The target was a DUF4440 domain-containing protein from Rhizobiaceae: MAEDFWKFEQSLWVEGTPAYEKLLHPNCIMVFPAPAGIMGAEAVLNGIDGAPRWLSVKLDEQSSLEANGETVILAYRAEGRRQGSPAYWAFCSSTYVRHAGEWRIIQHQQTPIA

The starting binder was an antibody Fv with heavy and light chains: VH: DVQLQESGPSLVKPSQTLSLTCSVTGDSSSSYLWSWIRKFPGNRLEYMGFVFRSGLSSYNPSLKSRISITRDTSKNQYYLDLNSVTTEDTATYYCANSRSDYWGQGTLVTVSA VL: DIVLTQSPATLSVTPGNSVSLSCRASQSVGIYLHWYQQKSHESPRLLIKYISELESGIPSRFSGSGSGTDFTLSINSVETEDFGMYFCQQNMGRFRTFGGGTKLEIK

A model of the two together, with the target as the first chain:
């Protein structure tokens, strides 16, 4: 696998809108904790544009699966930190597909850890 | 602020391609996609699809085989092509920014022989 | 597709009175329910996003409520500039749909 998908994933947490414009598939579906909920790609960009930025994230317990040369699935535990808030923990999954020669995220889900 | 203006033919014959342009002026730097929406006689609204700033598009499945939404960033213009039109495609066509808080004036397109 | 059914189709009101407009979804849309106004010869205008969040510049006499499949737009003390069409819209998933609209007209 020539690409570093963990760097892609990191950028989506900490870099925000610029990373999403580069990596987001137009047909992507993401599932976030309430109240954001289930979002298509347009809704994701709207939400990220207005959201507080993550200062840092740790991606622990990393697992990856290359289903074929065109699909990669990531699973991990995220520990996110942002100004003025307690640390946030979630189990996450993301799916990347090759689209027009570039890798794009087409699925993401966060399951918060209490 | 941003301003949007649709332009194109007001009359198209069945089986032809309907082609419209959305011209954008003002500060559009906060918009990351552009949408097309149409309003049928009888006031039904239909979301047709969008194009990202990158040029990638997503379409309403009901239009998937007939629709293309593209852009020219150097002209700040966004395009709608709808192929193989029928009289059922008669509608007022709007473009809108990513948050849909700015819409064009709309352009009525009639499809008739 | 998620079908949004608005009622009533037409609502006649005397200015100064209050009204409520209904939107029912064919399945849960979570918080992804928004309201637009379209006056005669104008383009649609976003009024309320995410069920109850008033868009900047929209008068406080407008409010939204509801959850799941049942949603309401309320207008306290209707003013003459409020007459026109009102549409609900959902954007759950990839495909937005709109309700059929409610025409608010002078009684």
């Amino acid at each position: 696998m020539a690409e570093d998908f963990w760097k892609f994933e990191q950028s989506l947490w900490v870099e925000g809108t610029p990373a999403y414009e580069k990596l987001l598939h137009p047909n992507c579906i993401m599932v976030f904790p309430a109240p954001a909920g289930i979002m298509g790609a347009e809704a994701v960009l709207n939400g990220i544009d207005g959201a507080p930025r993550w200062l840092s994230v740790k991606l622990d317990e990393q697992s990856s699966l290359e289903a074929n040369g065109e699909t990669v699935i990531l699973a991990y535990r995220a520990e996110g930190r942002r100004q003025g808030s307690p640390a946030y923990w979630a189990f996450c999954s993301s799916t990347y597909v090759r689209h027009a020669g570039e890798w794009r995220i087409i699925q993401h889900q966060q399951t918060p850890i209490a | 602020d941003v301003q949007l203006q649709e332009s194109g033919p007001s009359l198209v014959k069945p089986s032809q391609t309907l082609s419209l342009t959305c011209s954008v002026t003002g500060d559009s730097s906060s918009s990351y996609l552009w949408s097309w929406i149409r309003k049928f006689p009888g006031n039904r609204l239909e979301y047709m699809g969008f194009v990202f700033r990158s040029g990638l598009s997503s379409y309403n499945p009901s239009l998937k085989s007939r629709i293309s939404i593209t852009r020219d960033t150097s002209k700040n213009q966004y395009y709608l092509d709808l192929n193989s039109v029928t009289t059922e495609d008669t509608a007022t066509y709007y473009c809108a920014n990513s948050r849909s808080d700015y819409w064009g004036q709309g352009t009525l397109v009639t499809v008739s022989a | 597709d998620i079908v949004l059914t608005q009622s009533p189709a037409t609502l006649s009101v005397t200015p100064g009175n209050s009204v409520s407009l209904s939107c029912r979804a064919s399945q849960s849309v979570g918080i992804y329910l928004h309201w637009y106004q379209q006056k005669s010869h104008e383009s649609p205008r976003l009024l309320i996003k995410y069920i109850s969040e008033l868009e900047s510049g929209i008068p406080s006499r407008f409010s939204g409520s509801g959850s799941g499949t049942d949603f309401t737009l309320s207008i306290n003390s209707v003013e003459t500039e409020d007459f026109g069409m009102y549409f609900c819209q959902q954007n759950m998933g990839r495909f937005r749909t709109f309700g059929g609209g409610t025409k608010l007209e002078i009684k």

The site comprised helical target residues (Thr17, Glu21, Ala41 to Ala43, Leu45, Asn46), strand residues (Ile29, Ile38 to Gly40, His99, Arg104) and loop residues (Leu24 to Cys28, Pro35, Ala36, Asp49). Numbering is sequential along each chain, and binder residues are labelled heavy or light. All structures and binding effects reported here were computed, not measured. Each mutant was made from, and compared with, the best design so far, the incumbent.

Isoleucine in place of heavy Phe50, threonine in place of heavy Ser98 and leucine in place of light Met92 were together predicted to weaken binding greatly. Heavy Phe50 (CDR-H2) had rested against target Pro26, light Met92 (CDR-L3) against target Ile38, and heavy Ser98 (CDR-H3) had grazed target Glu42 and Asn46. The mutant could not be placed reliably on the target, and no single mutation could be blamed.

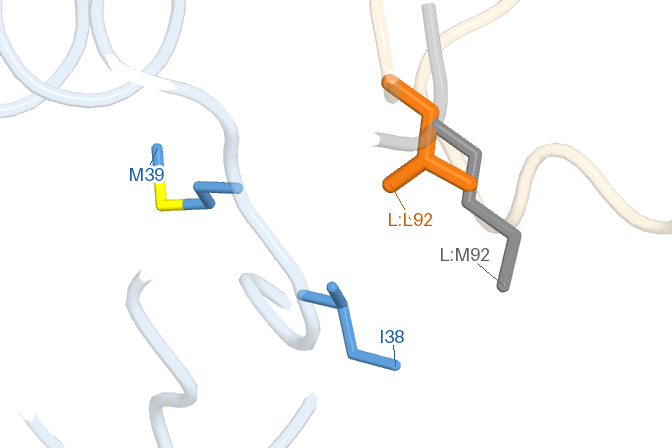
Leucine (orange) in place of light Met92 (gray), with target Ile38 and Met39 (blue). Each close-up shows one of several predicted models, with close polar atoms joined by dashes; the discussion ignores those that don't recur across predictions.

With histidine alone in place of heavy Phe50, affinity was expected to fall sharply. Again no dependable model of the complex emerged. Aromatic rings stack well on proline, and the smaller, more polar imidazole was probably a poor substitute against target Pro26.

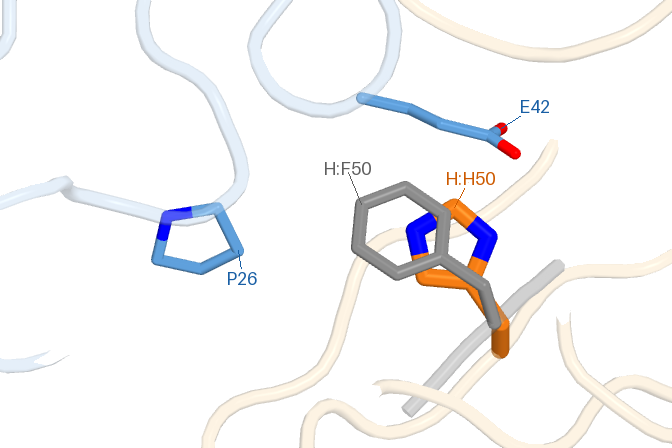
Histidine in place of heavy Phe50, with target Pro26 and Glu42.

The mutant with glutamate in place of heavy Ser58 was predicted to bind far less tightly than the incumbent. This CDR-H2 serine had lain against target Pro26 and hydrogen-bonded to target Asn27. The mutant's binding mode was unresolved, but a longer, charged side chain plausibly did not fit there.

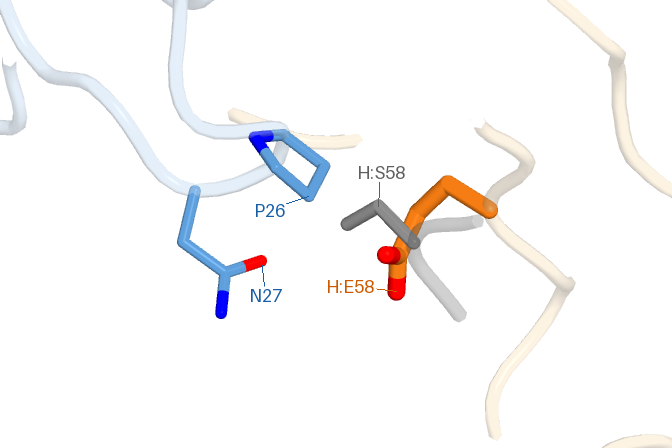
Glutamate in place of heavy Ser58, with target Pro26 and Asn27.

Asparagine in place of light Arg94 strengthened predicted binding. The arginine, in CDR-L3, had packed against and hydrogen-bonded to target Asn27, whereas the asparagine lay against target Ile29. Heavy Phe52 also gained contact with target His25, and heavy Arg99 with target Asn46. The shorter, neutral side chain may have let the antibody settle closer. This mutant became the incumbent.

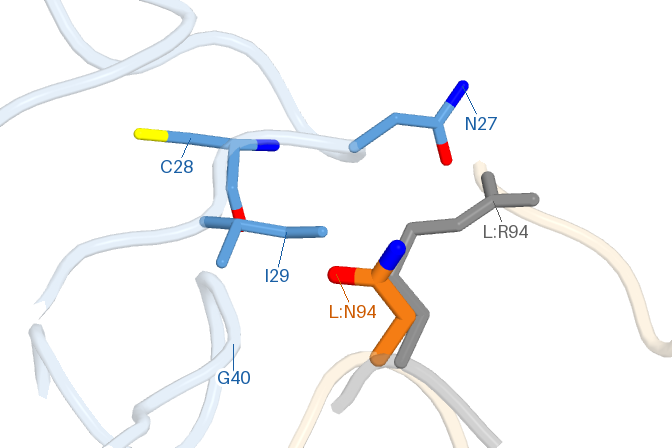
Asparagine in place of light Arg94, with target Asn27, Cys28, Ile29 and Gly40.

With tyrosine in place of heavy Arg99, expected affinity stayed about the same. The tyrosine kept this CDR-H3 position against target Asn46 but lost the hydrogen bond to that residue's backbone and the salt bridge to target Asp49. These polar contacts appeared dispensable, although arginine was retained.

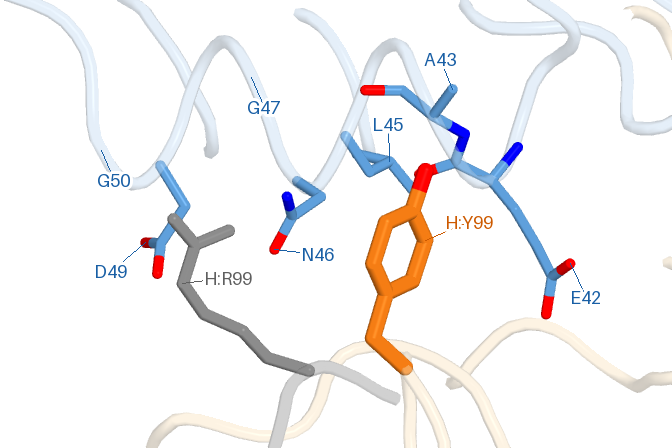
Tyrosine in place of heavy Arg99, with target residues including Asn46 and Asp49.

The mutant with aspartate in place of heavy Ser98 was modelled as binding about as tightly as the incumbent, and was set aside. Both side chains only brushed target Glu42 and Asn46, which may explain why an added negative charge was tolerated near a glutamate.

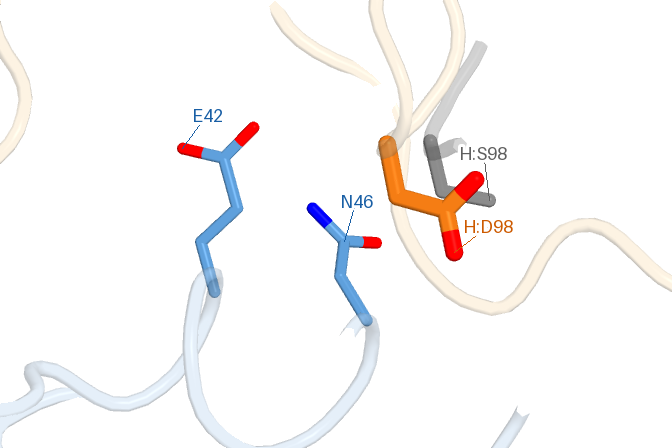
Aspartate in place of heavy Ser98, with target Glu42 and Asn46.

Alanine in place of light Gly93 left predicted binding essentially unchanged and was not kept. This CDR-L3 position lost its backbone hydrogen bond to target Gly40. Heavy Tyr32 gained hydrogen bonds to the backbone of target Leu45 and Asn46, possibly in compensation.

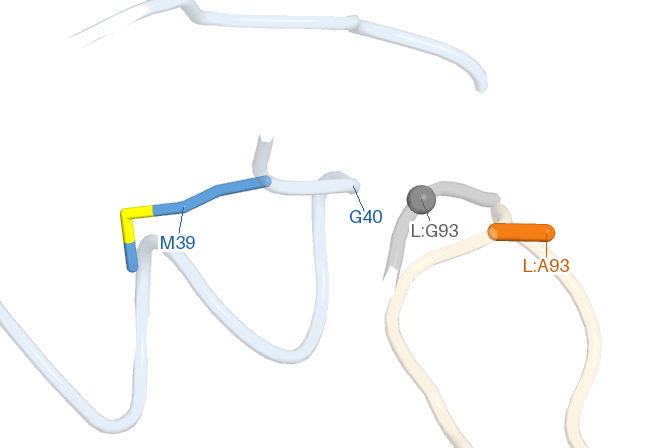
Alanine in place of light Gly93, with target Met39 and Gly40.

With threonine in place of heavy Ser57, leucine in place of heavy Arg99 and alanine in place of light Gly93, affinity was expected to decrease. Heavy residue 57 remained at the margin of target Pro26. The leucine touched target Asn46 without the arginine's polar bonds, the alanine again gave up the bond to target Gly40, and heavy Tyr32 lost its packing against target Asp49. Since the alanine alone had been neutral, the cost probably came from the heavy mutations or from the combination.

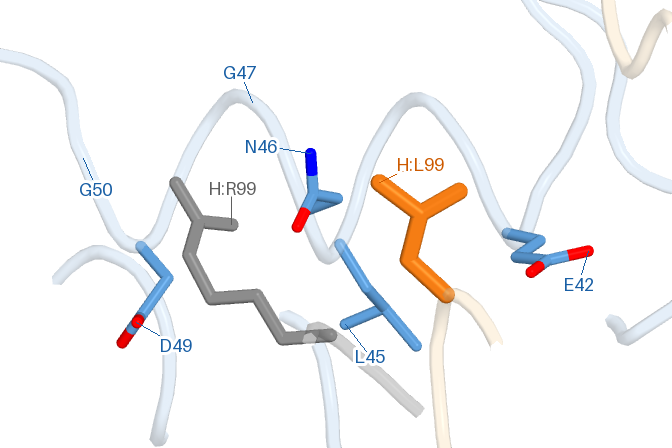
Leucine in place of heavy Arg99, with target residues including Asn46 and Asp49.

The mutant with tyrosine in place of heavy Leu33 was predicted to bind more tightly than the incumbent. The leucine, in CDR-H1, had only packed against target Glu42. The tyrosine lay against target Glu42 and Leu45 and hydrogen-bonded to Glu42 and Asn46. Heavy Tyr47 and Phe50 also engaged target Glu42, while heavy Tyr32 lost its packing on target Leu45. A ring bearing a hydroxyl seemed well suited to this partly polar helix face, and the mutation was carried forward.

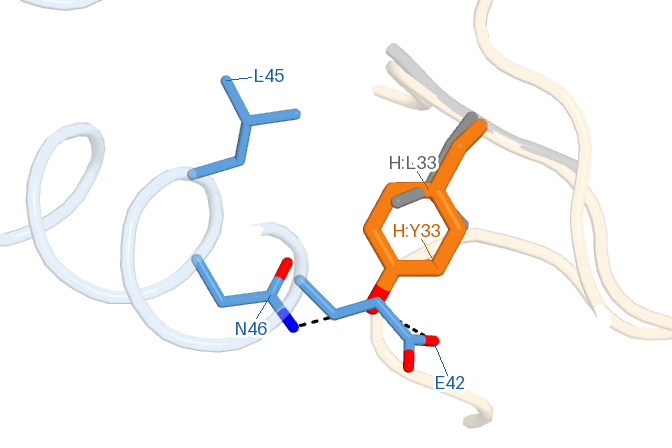
Tyrosine in place of heavy Leu33, with target Glu42, Leu45 and Asn46.

Tyrosine in place of heavy Arg99, tested on this new incumbent, again left predicted binding about as it was. This time the tyrosine lay against target Asn46 and Asp49, and a hydrogen bond to Asp49 replaced the salt bridge. The exchange brought no evident advantage, so arginine stayed.

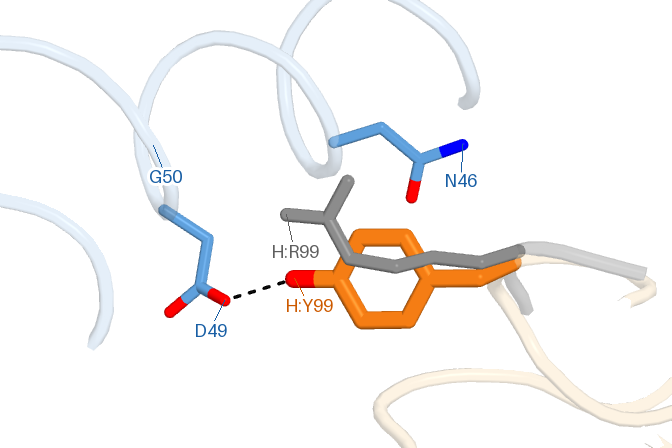
Tyrosine in place of heavy Arg99, with target Asn46, Asp49 and Gly50.

With aspartate in place of heavy Tyr32, asparagine in place of heavy Tyr33 and alanine in place of light Gly93, expected affinity dropped steeply. Heavy Tyr32 had packed against target Thr17, Glu21 and Asp49 and hydrogen-bonded to Asp49, but the aspartate held no stable contact. The asparagine merely grazed target Leu45, forfeiting the bonds to target Glu42 and Asn46, and the alanine only brushed target Gly40. Losing both rings and adding an acid near target carboxylates was the likely cause, though neither heavy mutation was tested alone.

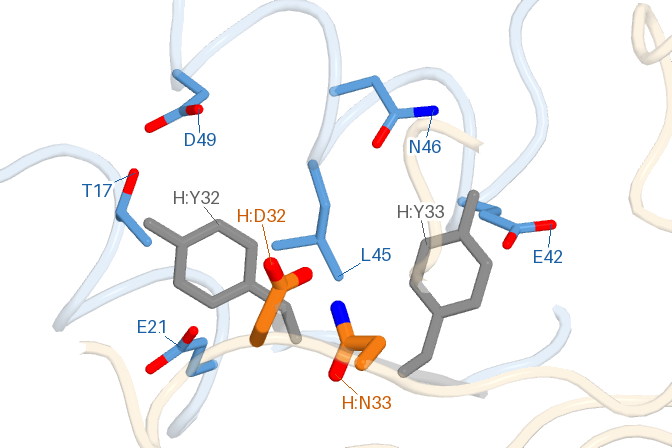
Aspartate and asparagine in place of heavy Tyr32 and Tyr33, with target Thr17, Glu21, Glu42, Leu45, Asn46 and Asp49.

The mutant with arginine in place of light Gly93 was predicted to bind less tightly than the incumbent. The arginine scarcely reached target Ile38, the backbone bond to target Gly40 passed to light Met92, and heavy Phe52 lost contact with target His25. Given the earlier tolerance of alanine, bulk or charge was the more likely problem than the loss of glycine itself.

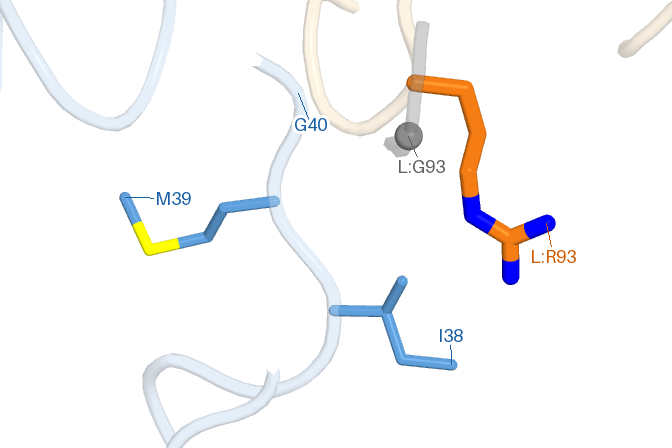
Arginine in place of light Gly93, with target Ile38, Met39 and Gly40.

Threonine in place of light Arg96 made little difference to predicted binding and was not adopted. This CDR-L3 position lost its salt bridge to target Glu42, and light Gly93 its bond to target Gly40. New contacts may have offset these losses: heavy Ser98 with target Asn46, light Tyr32 with target Ala43, and light Met92 with target Ile38.

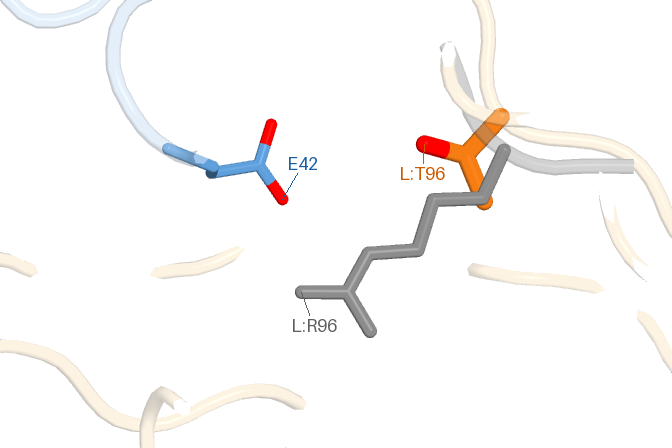
Threonine in place of light Arg96, with target Glu42.

With threonine in place of heavy Phe52, affinity was expected to decrease greatly. The CDR-H2 ring had packed against target Leu24, His25, Pro26 and Leu45, whereas the threonine only skimmed target Glu21 and Leu45. Heavy Arg99 and light Gly93 also lost their hydrogen bonds to the target backbone. The ring evidently anchored a largely nonpolar patch that threonine was too small to cover.

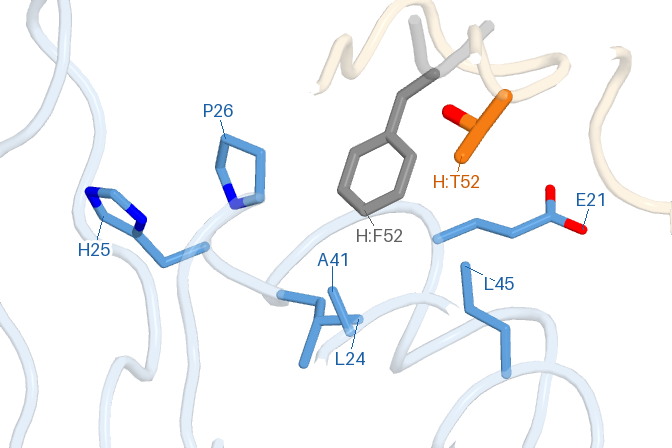
Threonine in place of heavy Phe52, with target residues including Leu24, His25, Pro26 and Leu45.

The mutant with arginine restored in place of light Asn94 was modelled as binding less tightly than the incumbent. The asparagine had by then hydrogen-bonded to the backbone of target Asn27. The arginine also bonded to target Asn27 and packed against it and Ile29, so the contacts did not explain the decline. The result nevertheless agreed with the earlier preference for asparagine.

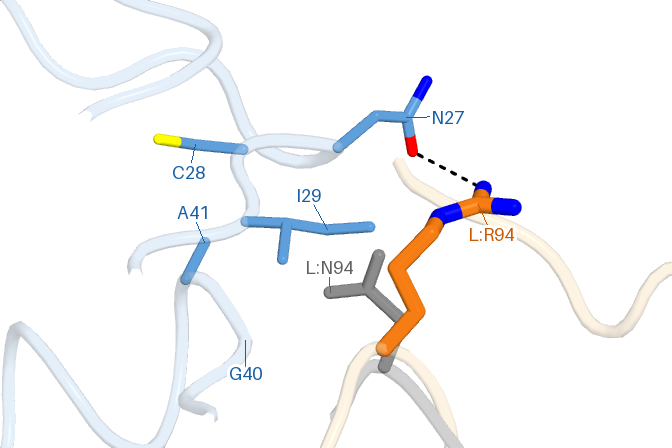
Arginine in place of light Asn94, with target residues including Asn27 and Ile29.

Threonine in place of heavy Ser54, arginine in place of heavy Ser100 and tryptophan in place of light Tyr32 together strengthened predicted binding. The tryptophan, in CDR-L1, kept the tyrosine's packing and hydrogen bond at target Ala36, the latter to its backbone, and extended onto target Met39 and Ala43. Heavy residue 54 went from grazing target Arg104 to grazing Glu21, and heavy residue 100 had no lasting contact before or after. Elsewhere, heavy Tyr33 and Ser98 added contacts with target Asn46 and light Met92 with target Ile38, while heavy Tyr47 lost its bond to target Glu42. The larger ring was a plausible contributor, but its effect was not isolated. All three mutations were kept.

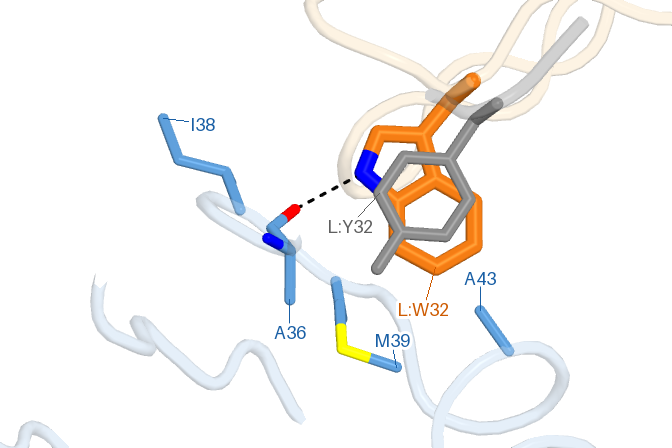
Tryptophan in place of light Tyr32, with target Ala36, Ile38, Met39 and Ala43.

This mutant was the best design overall, with a confidently modelled interface and far stronger predicted binding than the starting antibody. It had acquired heavy Tyr33, Thr54 and Arg100 and light Trp32 and Asn94: VH: DVQLQESGPSLVKPSQTLSLTCSVTGDSSSSYYWSWIRKFPGNRLEYMGFVFRTGLSSYNPSLKSRISITRDTSKNQYYLDLNSVTTEDTATYYCANSRRDYWGQGTLVTVSA VL: DIVLTQSPATLSVTPGNSVSLSCRASQSVGIWLHWYQQKSHESPRLLIKYISELESGIPSRFSGSGSGTDFTLSINSVETEDFGMYFCQQNMGNFRTFGGGTKLEIK

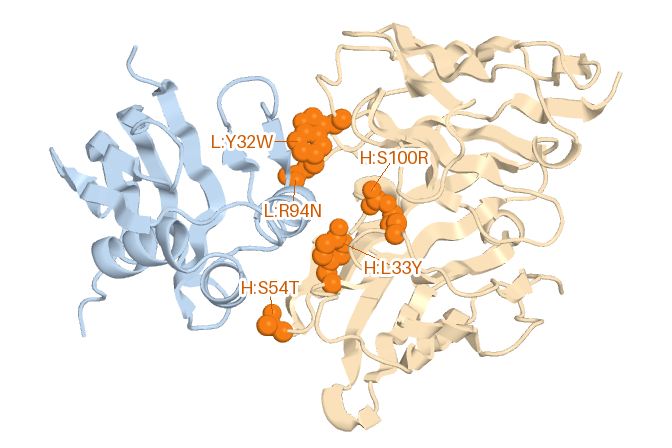
The final complex, with the target in pale blue, the binder in pale orange and the side chains that differ from the start as orange spheres.

Overall, the predictions favored an interface built on aromatic side chains. Phenylalanines at heavy 50 and 52 covered target Pro26 and its surroundings, next to a small hydrogen-bonding serine at heavy 58. Tyrosine at heavy 33 supplied both packing and a hydroxyl to the target helix at Glu42 and Asn46. Less directly supported were tyrosine at heavy 32, facing target Thr17, Glu21 and Asp49, and tryptophan at light 32, over target Ala36, Met39 and Ala43. In CDR-L3, the predictions favored glycine or alanine at light 93 and asparagine at light 94, while the salt bridges from light Arg96 and heavy Arg99 could each be given up with little change. They argued against smaller or more polar replacements for the heavy-chain rings, glutamate at heavy 58, and arginine at light 93 or 94.